The target is a head decoration protein from Hyphomicrobiales.

Target sequence: MATTFESPVYPSDWLKHEADSYYSRDTAIIASGSGLLVSGTVLAQVSATGKYVPAAATGSDGSQIATAILLTPVDATASDAPAVIVARHAIVSHAGLTYGSTITDATKRAAAHGQLKAAGILVRQGA

Starting antibody Fv, numbered sequentially along each chain: VH: EVTLKESGPALVKPTQTLTLTCTFSGFDESLAYVSAGWIRQPPGKALEWLANIYSSGYKAYNPSLKNRLTISKDTSKNQVVLTMTNMDPVDTATYYCARILRRALAVWGQGTMVTVSS VL: DIQMTQSPSSLSASVGDRVTITCLASEDIYNALAWYQQKPGKAPKLLIYAAAYLESGVPSRFSGSGSGTDYTLTISSLQPEDFATYYCQQYWSSSWTFGGGTKVEIK

The two are predicted to dock like this:
């Protein structure tokens, strides 16, 4: 069953290179309450549960550290949703990424990019 | 609260195969979405990484030991399993399992001591 | 393999001292570095991930810094419970490696 979005974002819009998809990708649970999420959404992993949420600019539970990017769109409004994520060793275009509501400016986006770099996900400017 | 507990034999003879299990407790999701690793520490020595298994099923091994190691999940038992073949007295160590969160070893088991001796 | 060289291998310090432990990677690890504390007879405990981010519940006297190949763990004012062995660990490559450890002892 395909998830329908008003303006769909496909992996080719942001995922430019990955080392080996078997290594670079993981399966994940997106936490209930995260809403409708498009491919290219920047994610963080909550320490207590191991579930993923849209990355936040601040916090203390792990949601403040960008660590992955959503590959498959999901609806996690009412329940947890299984997903595929890019977790490591990939090159992505910043123009195709989607950020949670608290990552509101270039400084916060740059911080998220540095966090993604430590996960092995390089965010690059498009041409 | 997620907890991990290692189990397996305390004593193994040289050349035998060691099988260790890491049992996950205190979480409400499938182990299929869990990434985990195994680390060992010989008495009085540094930590040595052995293997990871990721939520995707991808496995990574310490290159110096890769021909001897197998890591797997048994999701029906909430266990991550490590098998190490051809044990030698130099493999005497405390073996730890740990859960990987944000690519770091965030939650550790208490460890299990394995002695390899005739 | 990315080798992690940790220094010093041991140090003696007094309560209240500023302690600095260094970790040198054989190649760039892009801040994919964790620090662990281990007390005798206990499992290691994660202190810092991504070079500079404190794990939940870790006191603010611990801090991490560095980039490229050079990384540092700092304890700004050493407390009695901080006498332990500290390990750095890179997780940049698919093959993870630990440093040799730094034992922090009472002077």
């Amino acid at each position: 069953m395909a998830t329908t979005f008003e303006s769909p974002v496909y992996p080719s819009d942001w995922l430019k290179h990955e080392a080996d998809s078997y290594y670079s990708r993981d399966t994940a649970i997106i936490a209930s309450g995260s809403g409708l999420l498009v491919s290219g959404t920047v994610l963080a992993q909550v320490s207590a549960t191991g579930k993923y949420v849209p990355a936040a600019a601040t916090g203390s539970d792990g949601s403040q550290i960008a660590t992955a990017i959503l590959l498959t769109p999901v609806d996690a409004t009412a329940s947890d949703a299984p997903a595929v994520i890019v977790a490591r060793h990939a090159i992505v275009s910043h123009a195709g990424l989607t950020y949670g509501s608290t990552i509101t400016d270039a400084t916060k986006r740059a911080a998220a990019h540095g966090q993604l770099k430590a996960a092995g996900i390089l965010v690059r400017q498009g041409a | 609260e997620v907890t991990l507990k290692e189990s397996g034999p305390a004593l193994v003879k040289p050349t035998q195969t060691l099988t260790l299990t890491c049992t996950f407790s205190g979480f409400d999701e499938s182990l299929a979405y869990v990434s985990a690793g195994w680390i060992r520490q010989p008495p009085g020595k540094a930590l040595e990484w052995l293997a990871n298994i990721y939520s995707s099923g991808y496995k990574a091994y310490n290159p110096s030991l890769k021909n001897r190691l197998t890591i797997s999940k048994d999701t029906s038992k909430n266990q991550v399993v490590l098998t190490m073949t051809n044990m030698d007295p130099v493999d005497t160590a405390t073996y730890y399992c740990a859960r990987i969160l944000r690519r770091a070893l965030a939650v550790w088991g208490q460890g299990t001591m394995v002695t390899v001796s005739s | 393999d990315i080798q992690m060289t940790q220094s010093p291998s041991s140090l003696s310090a007094s309560v209240g001292d500023r302690v600095t432990i260094t970790c040198l990677a054989s190649e760039d690890i892009y801040n994919a570095l964790a620090w662990y504390q281990q007390k005798p007879g206990k499992a290691p405990k994660l202190l810092i991930y991504a070079a500079a981010y404190l794990e939940s519940g870790v006191p603010s006297r611990f801090s991490g810094s560095g980039s490229g190949t050079d990384y540092t763990l700092t304890i700004s004012s050493l407390q009695p419970e901080d006498f332990a062995t500290y390990y750095c660990q890179q997780y940049w490559s698919s093959s993870w490696t630990f440093g040799g450890g730094t034992k922090v002892e009472i002077k």

All structures and binding effects described here are computed, not measured.

## VH Y33V/S55V

Problem: VH Tyr33 lies against target Thr27, Ala28 and Ile29, while VH Ser55 hydrogen-bonds with the backbone of the same strand at Thr27. What happens when both become valine?

Solution: The mutant ranks far lower than the start, which remains the working design. No reliable binding pose emerges. Valine offers neither a broad ring nor a hydroxyl, so either mutation could loosen the hold on this strand.

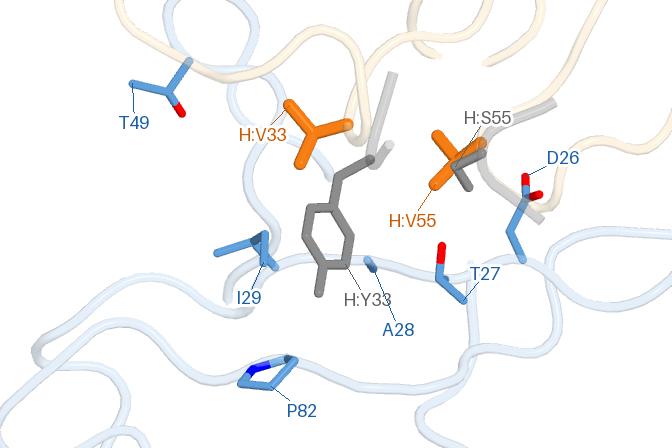
VH Y33V/S55V near target Asp26 to Ile29, with old side chains in gray, new ones in orange and target residues in blue. These views use one predicted model apiece and draw its polar contacts as dashes; only those that persist from model to model count as bonds in the text.

## VH S56E and VL Y49I

Problem: VH Ser56 hydrogen-bonds to target Asp26, and VL Tyr49, a framework residue, rests on target Ile65. How do glutamate and isoleucine fare in their places?

Solution: The mutant ranks about the same and is not kept. VH Glu56 touches target Asp26 without the hydrogen bond, and VL Ile49 still meets target Ile65. CDR-H3 loses some contacts, perhaps offset by a new hydrogen bond from the VH Gly57 backbone to target Tyr22.

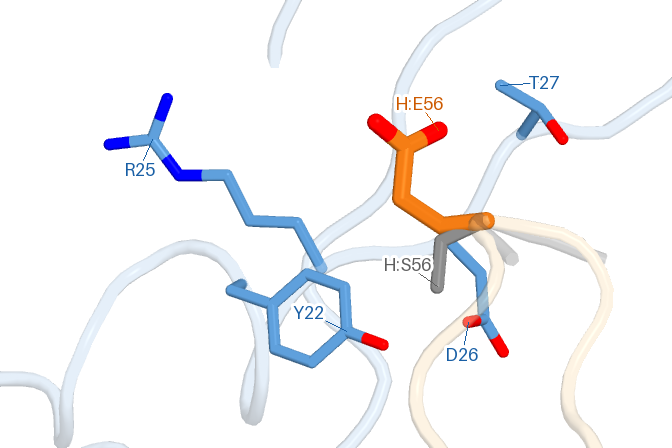
VH S56E with target Tyr22, Arg25, Asp26 and Thr27.

## VH R99G

Problem: VH Arg99 in CDR-H3 only grazes target Thr49 and Gly50. What does removing its side chain do?

Solution: The mutation is expected to reduce affinity sharply and is dropped. VH Gly99 makes no lasting contact, and VH Asp28 gains a salt bridge to target Lys51, so the contacts do not explain the loss. The arginine may support the loop's shape, or glycine may make it too flexible.

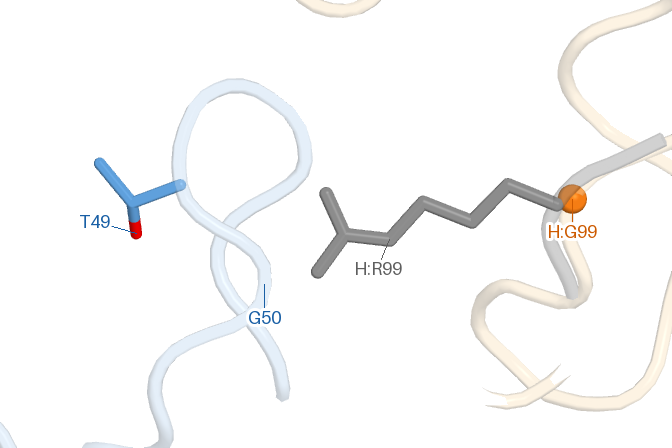
VH R99G beside target Thr49 and Gly50.

## VH D28S/S55T

Problem: VH Asp28 in CDR-H1 has no stable partner on the target, while VH Ser55 in CDR-H2 bonds with target Thr27. What comes of serine and threonine, respectively?

Solution: The ranking hardly moves, and the working design stays. VH Ser28 also lacks a partner. VH Thr55 keeps the bonds to target Thr27 and adds one to target Asp26, but VH Ser56 loses its own bond to that aspartate, which may make an even trade.

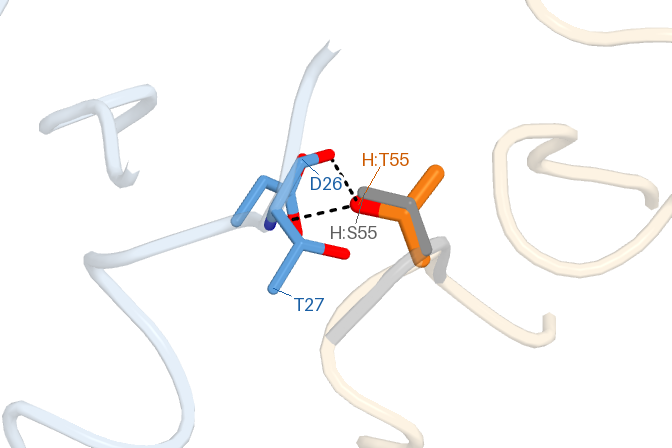
VH S55T with target Asp26 and Thr27.

## VH R102N and VL Y49T

Problem: VH Arg102 in CDR-H3 hydrogen-bonds with target Gln45 and Ser47 and, like VL Tyr49, leans on target Ile65. Does shortening both side chains matter?

Solution: Predicted affinity is about unchanged, and neither mutation is retained. VH Asn102 preserves the backbone bonding with target Gln45 but gives up the other contacts, and VL Thr49 scarcely reaches target Ile65. At VH 102, the backbone probably matters more than the long side chain.

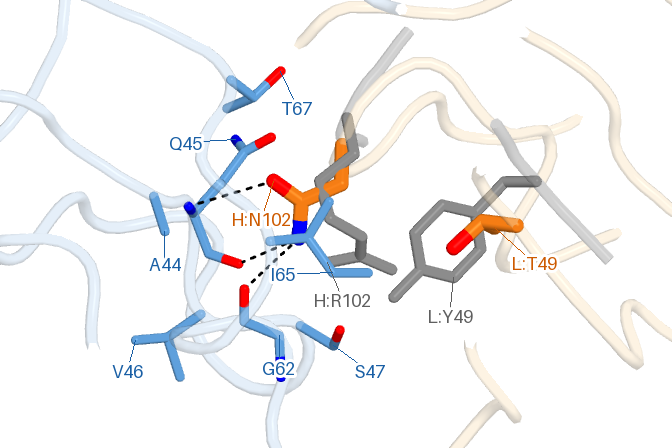
VH R102N and VL Y49T around target Gln45, Ser47, Ile65 and Thr67.

## VH Y33L/L101Y

Problem: VH Tyr33 covers target Thr27 to Ile29, and VH Leu101 in CDR-H3 sits against target Gln45 and Ser47. What if they exchange side chains?

Solution: This mutant is far inferior by the score and is discarded. It cannot be placed on the target with confidence. Both mutants lacking VH Tyr33 fare badly, suggesting that the strand favors a flat ring, although each carries a second mutation that could be responsible.

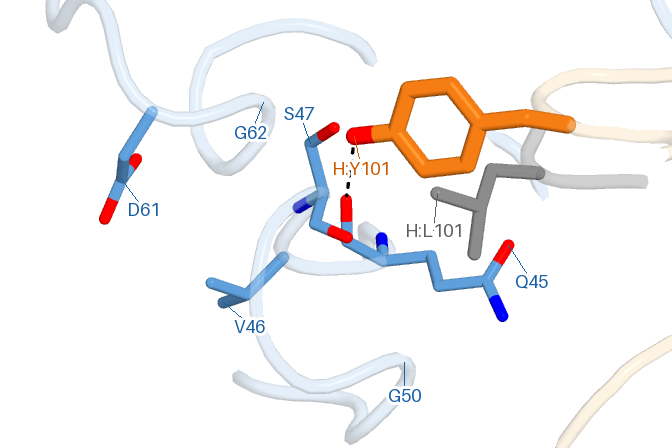
VH L101Y near target Gln45, Val46, Ser47 and Gly62.

## VL A50W/S94Y

Problem: VL Ala50 in CDR-L2 lightly brushes target Ala118, and VL Ser94 in CDR-L3 contacts target Tyr23. How do aromatic rings suit these sites?

Solution: The mutant ranks far worse, so the start is retained. VL Trp50 reaches target Ile65 and Ala118, and VL Tyr94 stays on target Tyr23. Meanwhile VH Arg102 loses its contact with target Ile65 and a bond to the backbone of target Gln45. The tryptophan may crowd CDR-H3, though its effect is not isolated.

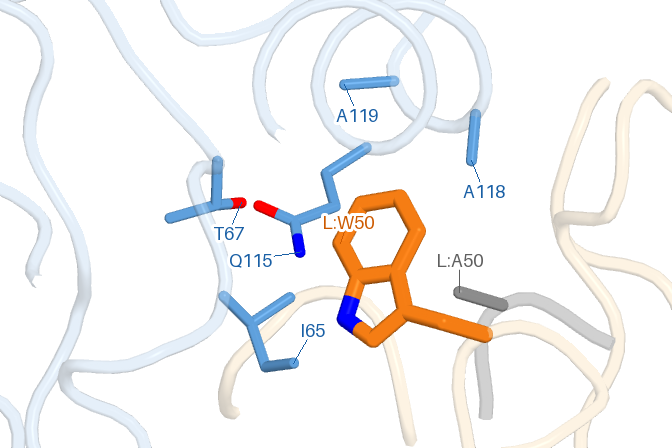
VL A50W among target Ile65, Thr67, Gln115 and Ala118.

## VL A32E

Problem: VL Ala32 in CDR-L1 just reaches target Ala118, near the end of a helix. What does glutamate do here?

Solution: The mutant is expected to be a much weaker binder and is set aside. With no dependable pose, there are no contacts to inspect. A plausible reading is that the site has little room for a larger side chain, and burying a charge would add to the cost.

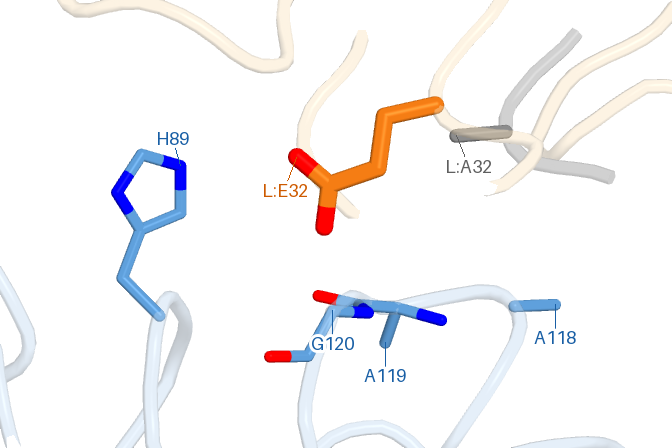
VL A32E near target His89, Ala118, Ala119 and Gly120.

## VL Y30W

Problem: VL Tyr30 in CDR-L1 lies along target Lys117. Does a larger ring make a difference?

Solution: The mutant ranks level with the working design, which stands. VL Trp30 meets the same lysine, and the VH Gly57 backbone gains a bond to target Tyr22. The extra ring surface apparently finds little more to cover.

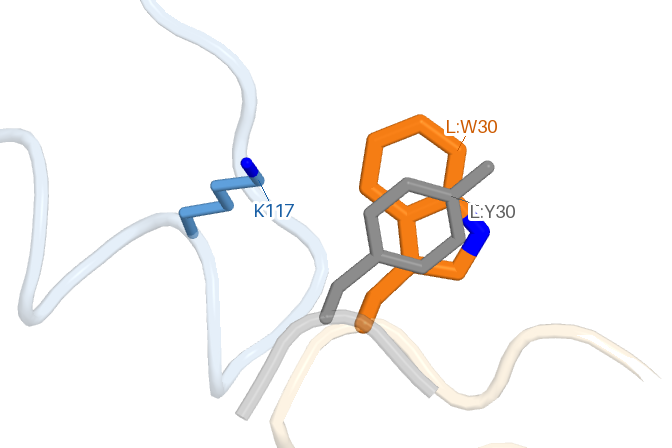
VL Y30W beside target Lys117.

## VH R103N

Problem: VH Arg103 in CDR-H3 presses against target Arg88 and Ala119, close to the former's positive charge and hydrogen-bonded to the latter's backbone. How does asparagine compare?

Solution: The mutation is expected to enhance affinity, and this mutant becomes the working design. VH Asn103 gives up target Ala119 and hydrogen-bonds to target Arg88. Replacing a repelling charge with a neutral hydrogen-bond partner probably outweighs the lost packing. Elsewhere, VH Ser56 shifts its bond from target Asp26 to the backbone of target Tyr22.

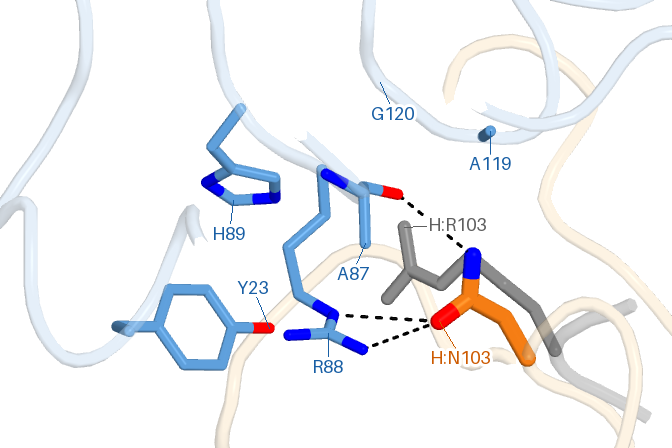
VH R103N with target Ala87, Arg88, His89 and Ala119.

## VH S35N and VL Y30N

Problem: VH Ser35 in CDR-H1 is only just in reach of target Asp26, and VL Tyr30 now merely skims target Lys117 and Ala118. What follows from asparagine at both?

Solution: The mutant ranks higher, and both mutations join the working design. VH Asn35 hydrogen-bonds to target Asp26, and VL Asn30 settles against target Lys117. CDR-H2 also gains packing against target Thr27 and Tyr22. The longer amide at VH 35 may span a gap that serine cannot, but either mutation could supply the gain.

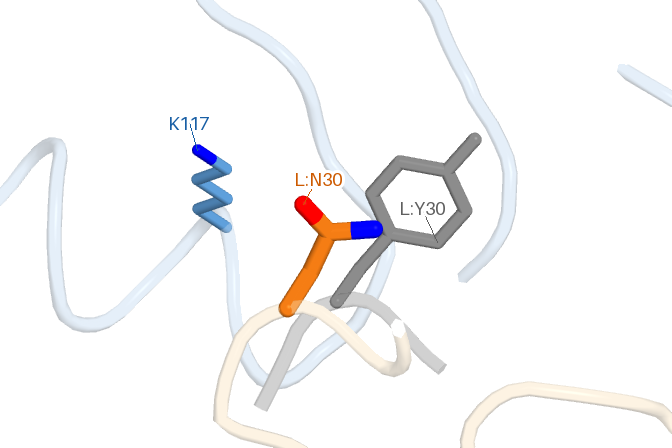
VL Y30N next to target Lys117.

## VH E29R/N103R

Problem: VH Glu29 in CDR-H1 lies against target Lys51, and VH Asn103 bonds to target Arg88. What if both become arginine?

Solution: The mutant is inferior by the score and is not adopted. VH Arg29 has only glancing contact with target Ile29 and Lys51. VH Arg103 recovers its bond to target Ala119 but again sits beside target Arg88. Each mutation brings positive charge toward a positive target residue, so repulsion is a likely cause.

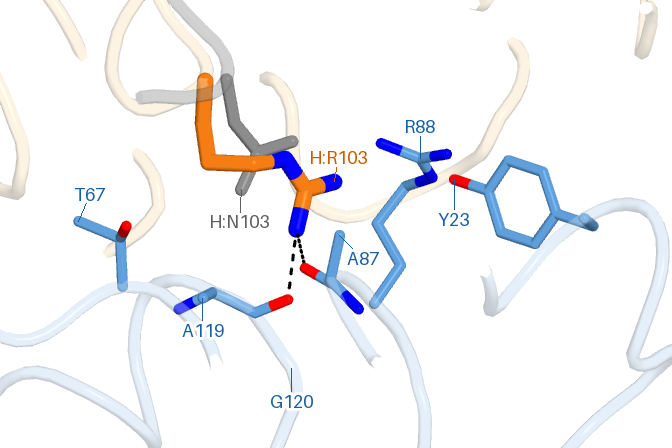
VH N103R with target Ala87, Arg88, Ala119 and Gly120.

## VH Y58L/L101A

Problem: VH Tyr58 in CDR-H2 nestles against target Tyr22 and Tyr23, and VH Leu101 contacts target Gln45. How do smaller hydrophobic residues perform?

Solution: The pair is expected to reduce affinity greatly, and the working design is unchanged. VH Leu58 retains only target Tyr23, and VH Ala101 hardly reaches target Gln45. The bond from VH Asn103 to target Arg88 also disappears. Thinner packing at both patches probably contributes, in unknown shares.

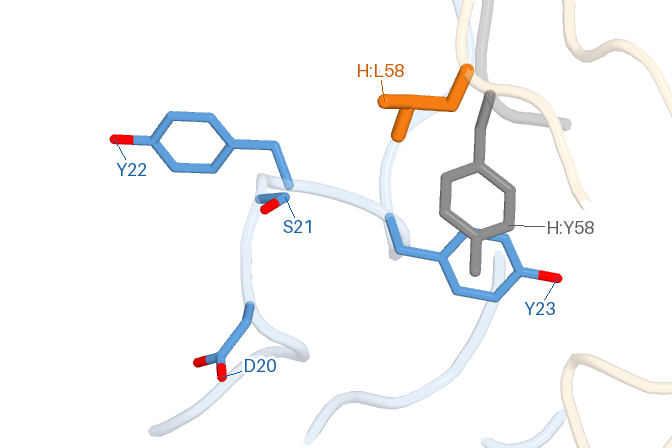
VH Y58L beside target Asp20, Ser21, Tyr22 and Tyr23.

## VL A32Y/Y49W

Problem: VL Ala32 makes faint contact with target Ala118, while VL Tyr49 rests on target Ile65. What is the effect of enlarging both?

Solution: The mutant ranks lower and is left behind. VL Tyr32 lies over target Ala119 and Gly120, bonding to the glycine's backbone, and VL Trp49 spans target Ile65 and Thr67. However, VL Asn30 leaves target Lys117 and VL Trp92 leaves target Gly120. The new contacts may displace more useful ones.

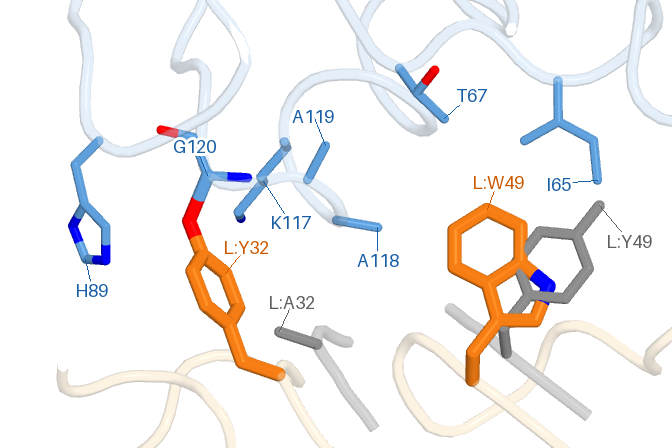
VL A32Y/Y49W with target Ile65, Thr67 and Lys117 to Gly120.

## VL A32W/S94I

Problem: VL Ala32 sits at the edge of target Ala118, and VL Ser94 touches target Tyr23. How do tryptophan and isoleucine compare?

Solution: The mutant ranks far worse, and neither mutation carries forward. VL Ile94 keeps target Tyr23, while VL Trp32 contacts target Arg88, His89 and Ala118 to Gly120. Its neighbors VL Asn30, Tyr49 and Trp92 all lose packing, which suggests that the large ring wedges them away from the target.

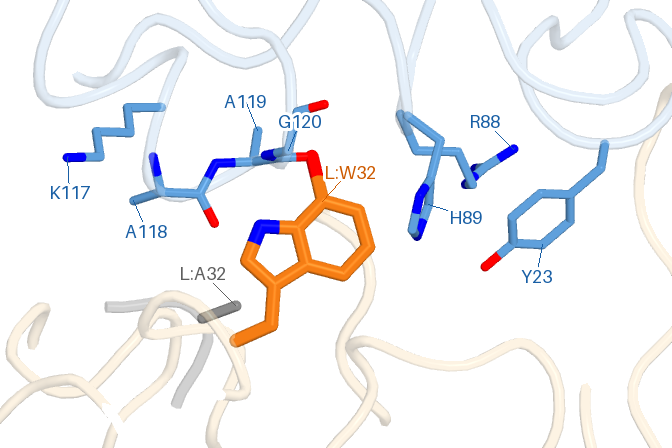
VL A32W among target Arg88, His89, Ala118, Ala119 and Gly120.

## VL N30H/S94I

Problem: VL Asn30 contacts target Lys117, and VL Ser94 contacts target Tyr23. What happens when the same isoleucine is paired with histidine at VL 30?

Solution: The mutant is comparable by the score and is not kept. Both new side chains hold the old partners. Since VL Ile94 appears tolerated, VL A32W is the likelier cause of the previous mutant's fall.

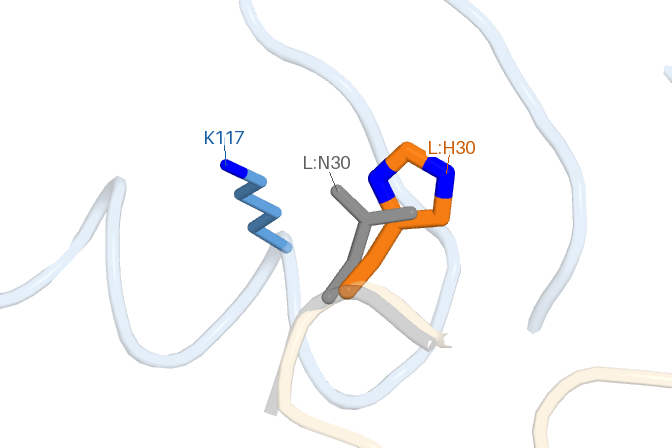
VL N30H alongside target Lys117.

## VH S55T and VL S94R

Problem: VH Ser55 touches target Thr27 and bonds to its backbone, and VL Ser94 rests on target Tyr23. What do threonine and arginine bring?

Solution: The mutant is expected to be a stronger binder and becomes the working design. VH Thr55 keeps target Thr27 and adds packing and a hydrogen bond with target Asp26. VL Arg94 stays on target Tyr23 and forms a salt bridge with target Asp20. VH S55T gives no clear gain in its earlier pairing, hinting that the salt bridge matters, but the background differs and neither mutation is tested alone.

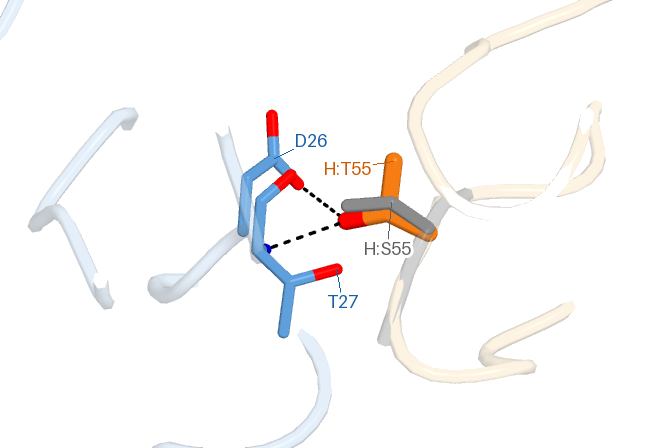
VH S55T against target Asp26 and Thr27.

## The resulting design

This last working design is the best overall and ranks far higher than the start, with a confidently predicted interface. It carries VH S35N/S55T/R103N and VL Y30N/S94R.

Final sequence: VH: EVTLKESGPALVKPTQTLTLTCTFSGFDESLAYVNAGWIRQPPGKALEWLANIYTSGYKAYNPSLKNRLTISKDTSKNQVVLTMTNMDPVDTATYYCARILRNALAVWGQGTMVTVSS VL: DIQMTQSPSSLSASVGDRVTITCLASEDINNALAWYQQKPGKAPKLLIYAAAYLESGVPSRFSGSGSGTDYTLTISSLQPEDFATYYCQQYWSRSWTFGGGTKVEIK

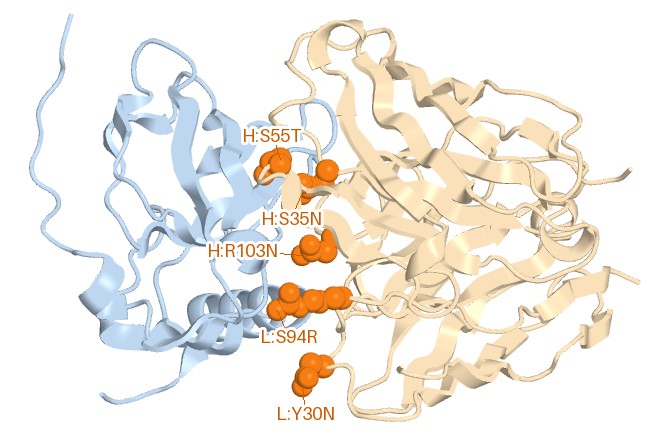
The whole final complex, with the target in pale blue, the binder in pale orange and side chains that differ from the start as orange spheres.

## What this target wants

The predictions favor a mix of aromatic packing and compact polar residues along the target strand from Asp26 to Ile29. VH Tyr33 covers the strand, while VH Asn35 and Thr55 hydrogen-bond to target Asp26. They also favor keeping the ring of VH Tyr58 on target Tyr22 and Tyr23, and the aliphatic VH Leu101 on target Gln45 and Ser47. The evidence for all these positions comes from paired mutations.

The higher-ranked designs respect the target's charges. Neutral VH Asn103 faces target Arg88, the only gain traced to a single mutation. Positive VL Arg94 reaches target Asp20, and negative VH Glu29 pairs with target Lys51.

VH 102, VL 30 and VL 49 appear more permissive, with VH 102 probably contributing through backbone bonds to target Gln45. VH Tyr54, VL Tyr53 and VL Trp92 add aromatic packing in the model, though no mutant tests them.

The predictions argue against positive charge beside target Arg88 and perhaps Lys51, glycine at VH 99, and smaller side chains at the main packing positions. They favor leaving alanine at VL 32, and probably VL 50, where bulky residues facing the target helix gain contacts while their neighbors lose them.